Side-chain substitutions in a minibinder against a Nocardia recombinase domain

The target was a Nocardia protein containing a resolvase/invertase-type recombinase catalytic domain, and the sequence used may represent just one domain of it. The site consisted mainly of two helical stretches and an adjoining loop, with hydrophobic side chains lying among charged ones.

Target sequence: MAEIALGYIRLDQSGSDHAGEERAIRALAERRGYREPEVLVVDRDALMPTLLLVQTIRRVGASVVIAPTREHIWTARRGLTEEVTVIVVAPEQVWERGHRWAPFGSSESGVGS

The starting binder had 72 residues and three helices: MSEREKREARRANERLFERLLPELAADVKKHPPSLVPKFVRLLEAFFDKFIPDATEEEEAELARSFRERVAA

Modelled complex:
């Protein structure tokens, strides 16, 4: 059975082309064999986008989150990889569930996988 | 599900909140300070959903830690 992926786009991190970002997420999901993923698009006025993301992960049973670039997930990456594998599309990088990050407030390279 | 598995799931949820708090506080700083009480209520509601057996002390510590990070 294929893993369930959830697309994630923060509109405050997108330029003017979030539709293109959504298409890129779906293309990546197809290449990796996920079924058609739900894509959560979070409005720029959302109060707590990361909580909404975690709630949605749990609701759909996702094991993978796919975002357009690091900016969409970077400040939440430590909590996210407690729950799921994180993939960004451009440039393509993967941080598997359980990835060990440097503690919050420390310098880190951001090396995936 | 065993009682051990339930306790381990709870501890995982606690770690999740600990890792998310700095990010959540950073997001809150983008908004007027008058909204902080609303953010605390949302955080507490979310916490109750994932750790429904949390004590009053544990919830107070969460709110205090969050408010401190927002003020920093």
């Amino acid at each position: 059975m294929a893993e369930i992926a959830l697309g994630y786009i923060r509109l405050d991190q997108s330029g003017s082309d979030h539709a293109g970002e959504e298409r890129a997420i779906r293309a990546l999901a197809e290449r990796r064999g996920y079924r058609e993923p739900e894509v959560l698009v979070v409005d720029r006025d959302a109060l707590m986008p990361t909580l909404l993301l975690v709630q949605t992960i749990r609701r759909v049973g996702a094991s993978v989150v796919i975002a357009p670039t690091r900016e969409h997930i970077w400040t939440a990456r430590r909590g996210l990889t407690e729950e799921v594998t994180v993939i960004v599309v451009a440039p393509e990088q993967v941080w598997e569930r359980g990835h060990r990050w440097a503690p919050f407030g420390s310098s880190e390279s951001g090396v995936g996988s | 599900m065993s009682e051990r598995e339930k306790r381990e799931a709870r501890r995982a949820n606690e770690r999740l909140f600990e890792r998310l708090l700095p990010e959540l506080a950073a997001d809150v700083k983008k908004h007027p300070p008058s909204l902080v009480p609303k953010f605390v209520r949302l955080l507490e509601a979310f916490f109750d959903k994932f750790i429904p057996d949390a004590t009053e002390e544990e919830e107070a510590e969460l709110a205090r830690s969050f408010r401190e990070r927002v003020a920093a």

All structures and binding outcomes described here came from computation, and none was measured. Each mutant was built on the current lead, meaning the best design up to that point, and compared with it.

For Asp27Glu, the predicted outcome was a gain of affinity. In the binder's first helix, Asp27 had formed a salt bridge with target Arg10. Glutamate instead lay against target Pro49 and hydrogen-bonded to Thr50, while binder Leu20 gained contact with target Val54. The extra methylene probably let the same charged group reach a better partner. This mutant became the current lead.

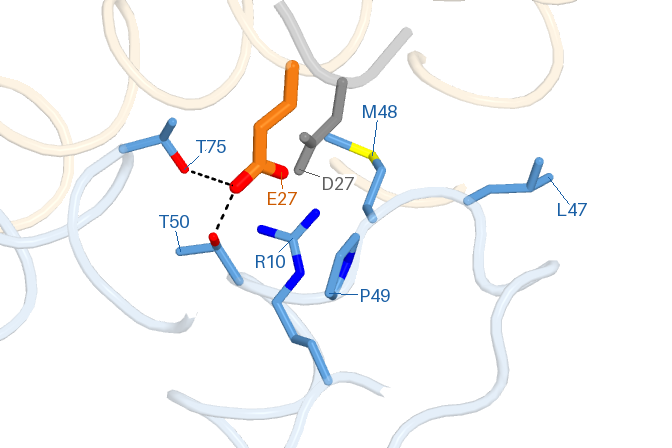
Asp27Glu, with the old side chain in gray, the new one in orange, and target residues including Arg10, Pro49 and Thr50 in blue. These views use one predicted model apiece and draw its polar contacts as dashes; the text follows the consensus of the predictions, so the two can differ.

With Glu23Ile, the binder was predicted to engage the target far less readily, and the lead was kept. Glu23, in the first helix, had formed a salt bridge with target Arg78 and hydrogen bonds to the backbone of Arg78 and Gly79. Isoleucine can make neither interaction, which may explain why no reliable complex emerged in this background.

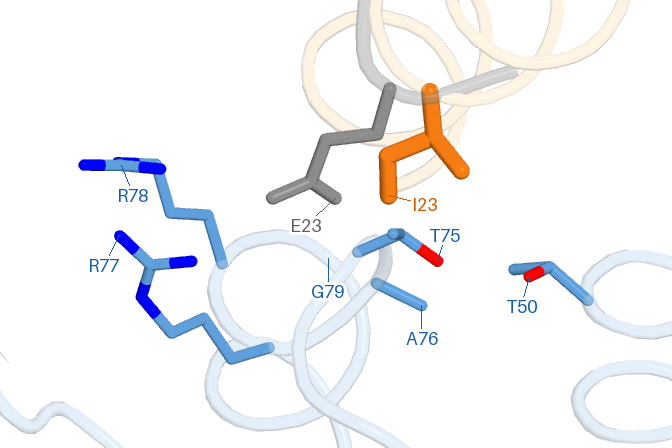
Glu23Ile laid onto the earlier design's pose, beside target Thr75, Ala76, Arg78 and Gly79.

Against the target, the Phe39Leu form performed worse than the current lead in the predictions and was dropped. Phe39, in the binder's second helix, had rested on the target's loop residues Leu47 and Met48. Leucine may have fitted that surface less well in this setting, but the mutant's placement was too uncertain to tell.

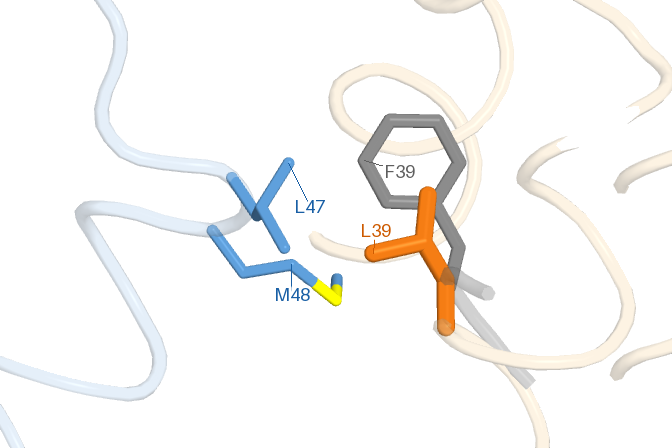
Phe39Leu with target Leu47 and Met48.

Leu16Arg/Leu24Asn/Lys49Thr greatly weakened predicted binding and was discarded. In the first helix, Leu16 had contacted target Gly79 and Glu83, and Leu24 had nestled against target Met48, Thr50 and Leu51. Lys49, in the second helix, had only grazed target Gln55. Making two interface leucines polar was a plausible cause, although no dependable binding mode was found and no single substitution could be blamed.

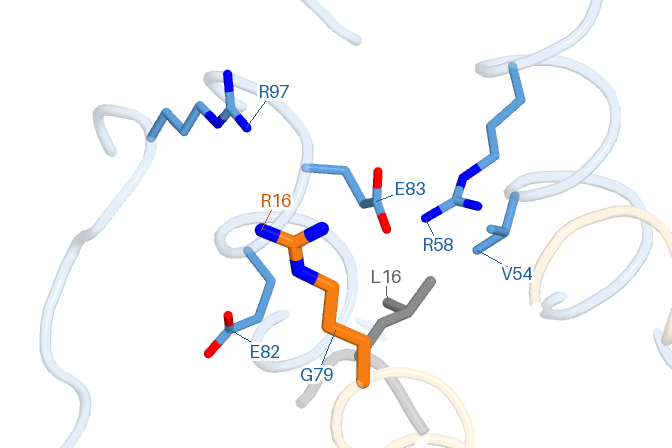
Leu16Arg with target Arg58, Gly79, Glu82 and Glu83.

Computed binding strength for Val28Tyr/His31Tyr/Lys38Phe was far lower than for the current lead, which stayed in place. These positions span the turn from the first helix into the second. Binder Val28 had brushed target Met48, while binder His31 lightly touched target Leu47 and binder Lys38 lay against it. Three bulky rings might have crowded the target loop, but there was no trustworthy complex to confirm this.

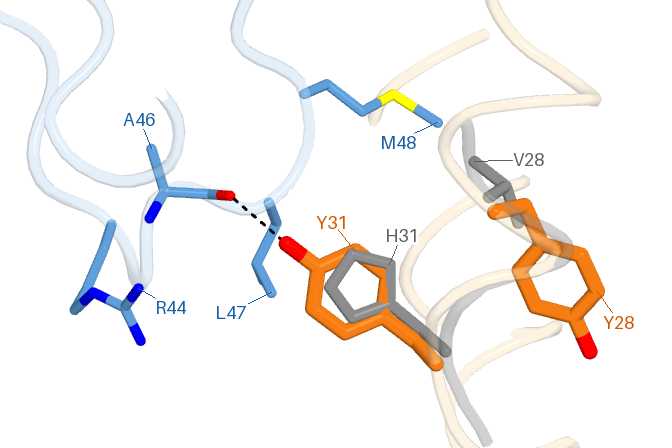
His31Tyr and Val28Tyr near target Ala46, Leu47 and Met48.

As a variant of the current lead, Arg19Ile was predicted to be a much stronger binder. Arg19, in the first helix, had lain against target Arg78 and Glu82, forming a salt bridge with the latter. Isoleucine kept both packing contacts without the bridge, and binder Leu20 lost its contact with target Val54. Long charged side chains have hydrocarbon stems that can support a hydrophobic neighbor, and removing a positive charge beside target Arg78 may also have helped. The substitution was carried forward.

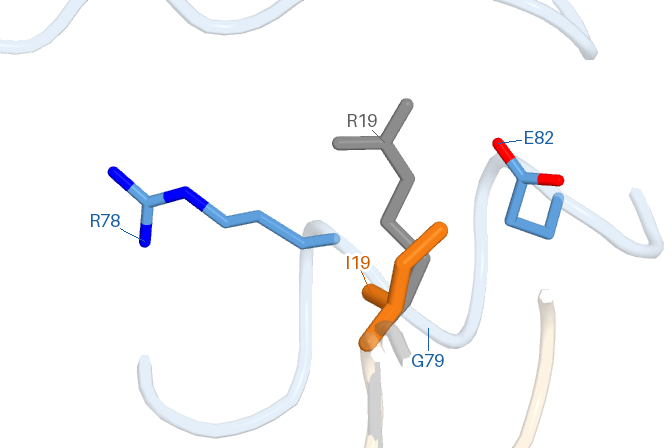
Arg19Ile with target Arg78, Gly79 and Glu82.

For Glu23Ile on this new lead, the prediction was a large loss of affinity, and it was set aside. Binder Glu23 had touched target Thr75, Ala76 and Arg78 and hydrogen-bonded to the backbone of Arg78 and Gly79. The mutant could not be placed with confidence. Since this lead showed no salt bridge from Glu23, the backbone bonds seemed the likelier loss.

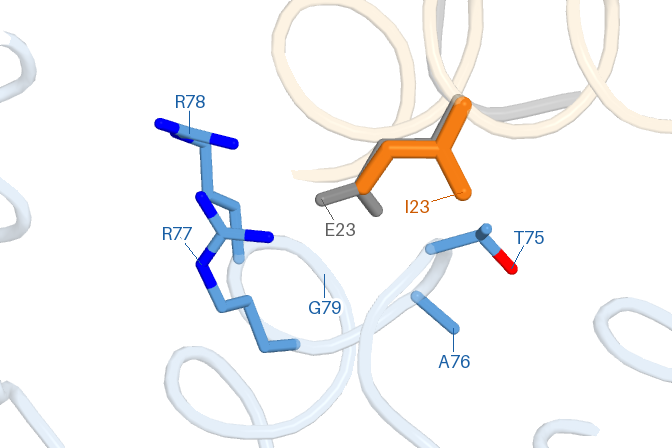
Glu23Ile superimposed on the earlier design's pose, with target residues Thr75 through Gly79.

Carrying Phe50Ala, the binder was expected to bind more readily, and this mutant became the current lead. Phe50, in the second helix, had leaned on target Val54 and Arg58, whereas alanine scarcely reached Arg58. Binder Phe46 now met target Arg58, binder Glu27 packed against target Thr50, and binder His31 settled on target Leu47. Contacts from binder Leu20 to target Gly79 and binder Leu42 to target Leu47 disappeared. Removing the ring apparently let the binder seat itself better overall.

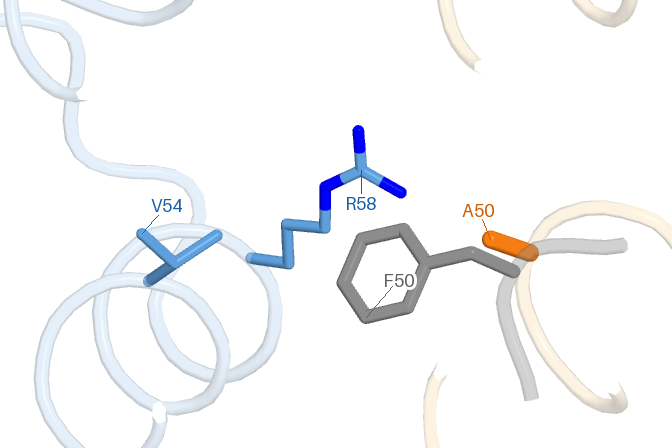
Phe50Ala with target Val54 and Arg58.

In the Ala50 background, the modelled Glu23Ile form performed far worse than the current lead and was not kept. Here binder Glu23 had contacted target Ala76, Arg78 and Phe104, with both its backbone hydrogen bonds and the Arg78 salt bridge present. Once more isoleucine gave no convincing complex, suggesting that nothing in this background compensated for those polar bonds.

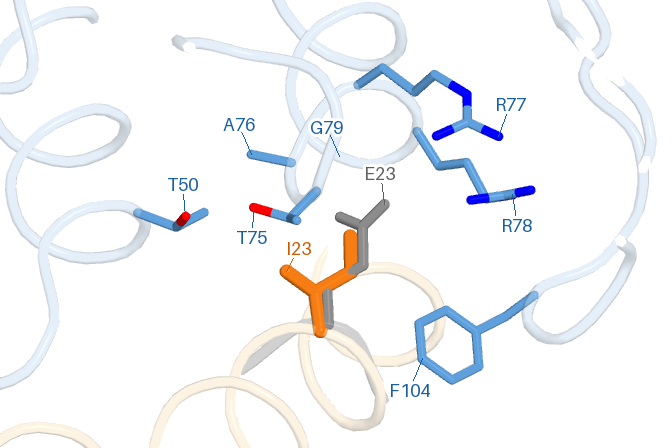
Glu23Ile mapped onto the earlier design's pose, near target Ala76, Arg78, Gly79 and Phe104.

Glu27Leu sharply weakened computed binding, so glutamate stayed. In this lead, binder Glu27 had formed a salt bridge with target Arg10, packed against Pro49 and Thr50, and hydrogen-bonded to both the backbone and side chain of Thr50. Leucine is of similar size but lacks the carboxylate, a likely reason that the mutant found no well-defined position.

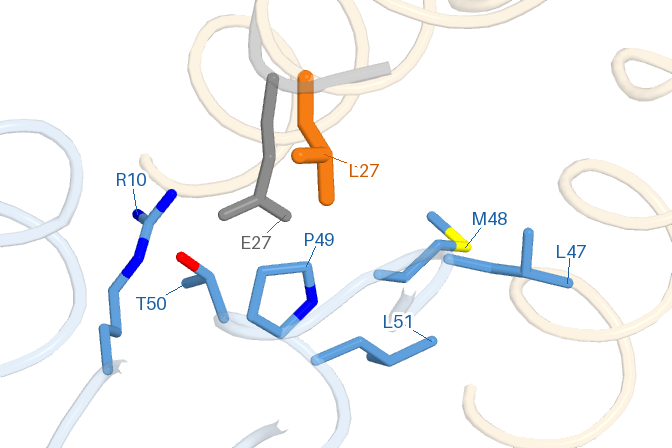
Glu27Leu laid onto the earlier design's pose, with target Arg10, Pro49 and Thr50.

Predicted binding strength for Glu23Ile/Phe39Ala/Asp48Arg was higher than for the current lead, and all three substitutions were carried forward. Ile23 gave up the glutamate's bonds to target Arg78 and Gly79 and lay against target Thr50. Ala39 still touched target Leu47 and Met48, while binder position 48, in the second helix, had no consistent target contact before or after. Binder His31 gained contact with target Asp45 and a hydrogen bond to the Ala46 backbone, and binder Leu35 reached target Leu47. Binder Leu16 and Pro22 lost target Gly79 and Phe104, respectively.

Glu23Ile had been very harmful alone, and leucine at binder position 39 had also hurt. Perhaps the much smaller alanine let the binder shift toward the target loop, into a position that suited Ile23. A longer-range charge effect from Asp48Arg was also possible, so the credit belonged to the combination.

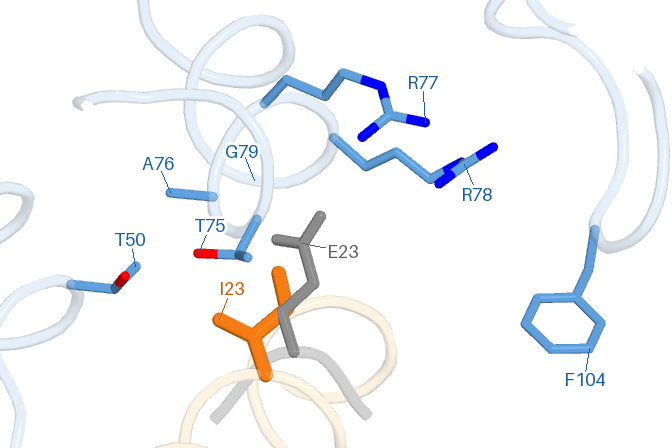
Glu23Ile with target Thr50, Ala76, Arg78 and Gly79.

As a variant of the current lead, Leu16Lys was predicted to be about equally effective, and it was not adopted. Binder Leu16 had rested on target Glu83. Lysine touched both Glu82 and Glu83 but also approached the target's positive Arg58 and Arg97, and binder Arg15 lost its salt bridge to target Glu82. Favorable and unfavorable charge effects may have cancelled.

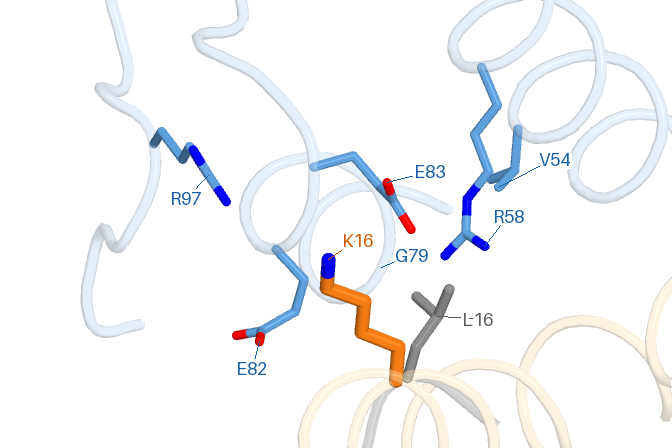
Leu16Lys among target Arg58, Glu82, Glu83 and Arg97.

For Leu35Lys, the predicted outcome was essentially no change in affinity, and the lead stood. Both side chains at this second-helix position lay against target Leu47. The hydrocarbon portion of lysine presumably stood in for leucine.

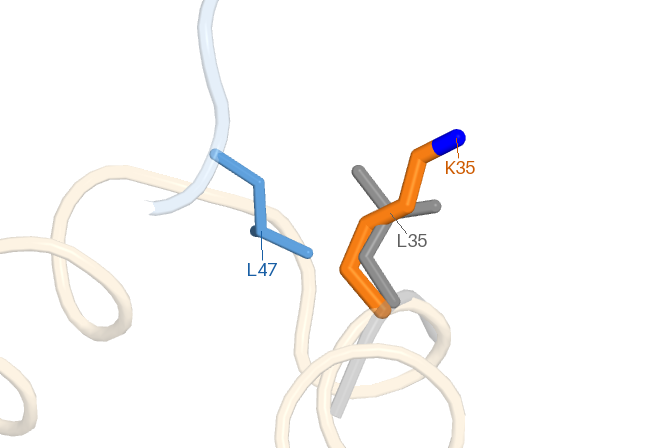
Leu35Lys beside target Leu47.

With Arg15Lys, the binder was expected to bind much as before, so arginine was retained. Either residue at this first-helix position packed against target Glu82 and formed a salt bridge with it, suggesting that the two positive groups were interchangeable here.

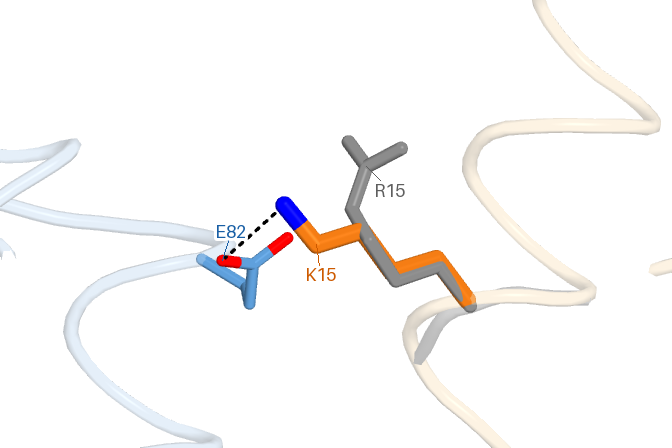
Arg15Lys beside target Glu82.

The Leu43Trp form performed on a par with the current lead in the predictions and did not replace it. Leu43, in the second helix, had made only glancing contact with target Met48 and Leu51. Tryptophan packed against Leu51, and binder Leu20 regained target Val54. The contacts did not explain why this added packing brought no benefit.

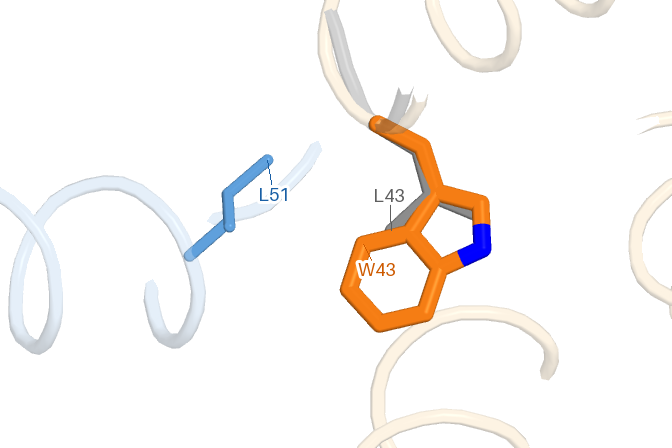
Leu43Trp beside target Leu51.

Leu20Lys severely weakened predicted binding and was rejected. Leu20, in the first helix, had only skimmed target Thr50, Val54 and Gly79, yet the mutant yielded no credible complex. The position faced uncharged residues from both helical stretches of the site, so lysine probably would have buried a charge without a partner. Light contact did not make it safe to change.

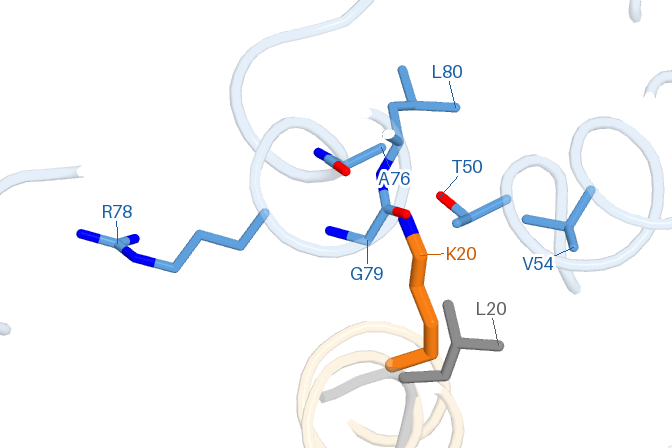
Leu20Lys overlaid on the earlier design's pose, with target Thr50, Val54 and Gly79.

Computed binding strength for Lys30Asp seemed level with that of the current lead, which was kept. Lys30, late in the first helix, had sat near the like charge of target Arg10. Aspartate removed that pairing but made no lasting contact of its own. The repulsion had probably been weak, as is common between solvent-exposed charges.

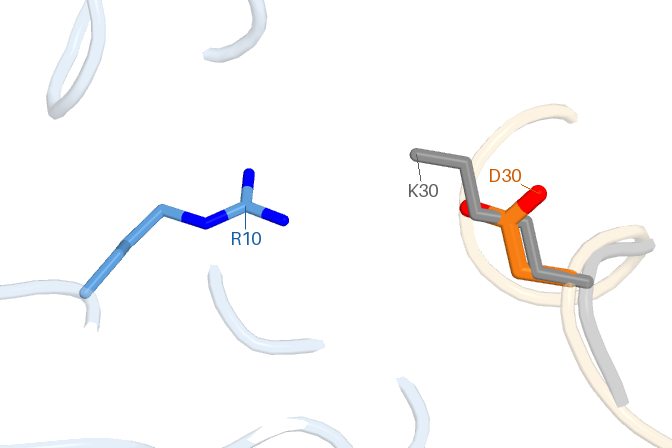
Lys30Asp with target Arg10.

As a variant of the current lead, Phe46Leu was modelled as a comparable binder and was not taken forward. Phe46, in the second helix, had covered target Leu51, Val54, Gln55 and Arg58. Leucine retained Leu51 and Gln55, while binder Leu20 picked up target Val54, possibly offsetting the smaller side chain.

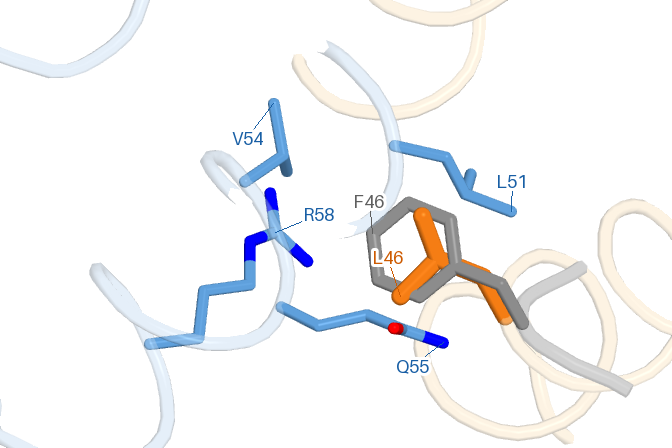
Phe46Leu with target Leu51, Val54, Gln55 and Arg58.

The best design overall was therefore Arg19Ile/Glu23Ile/Asp27Glu/Phe39Ala/Asp48Arg/Phe50Ala. It had a confidently modelled interface and was predicted to bind far better than the starting design.

Final sequence: MSEREKREARRANERLFEILLPILAAEVKKHPPSLVPKAVRLLEAFFRKAIPDATEEEEAELARSFRERVAA

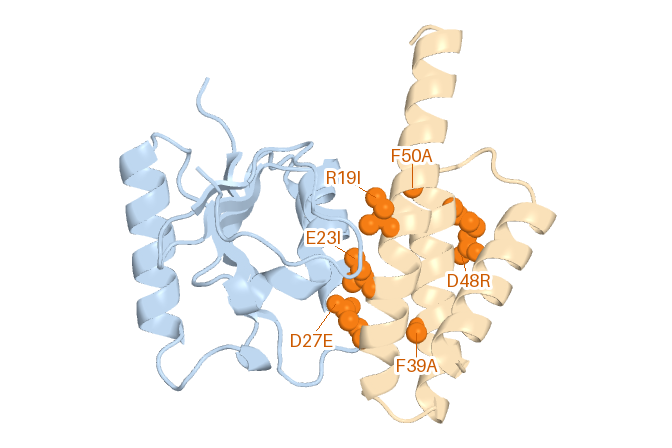
The whole final complex, with the target in pale blue, the binder in pale orange, and side chains that differ from the start as orange spheres.

Taken together, the predictions favored a binder that covered target Leu47, Met48, Thr50 and Leu51 with mostly hydrophobic side chains, here binder Ile23, Leu24, Val28, Leu35, Ala39, Leu42 and Phe46. They favored glutamate at binder position 27 for hydrogen bonding to target Thr50, isoleucine at 19 against target Arg78 and Glu82, and a small residue at 50. Further polar contacts came from binder His31 to the target loop, binder Asn13 to target Arg58, and either arginine or lysine at binder position 15 to target Glu82. The binder tolerated lysine at 16 or 35, aspartate at 30, tryptophan at 43 and leucine at 46 without predicted gain.

The predictions disfavored lysine at binder position 20, leucine at 27, and the combinations that made positions 16 and 24 polar or placed several large rings by the target loop. Binder positions 23 and 39 depended on context: Glu23Ile and Phe39Leu were each unfavorable alone, and isoleucine at 23 was favored only together with Ala39 and Arg48.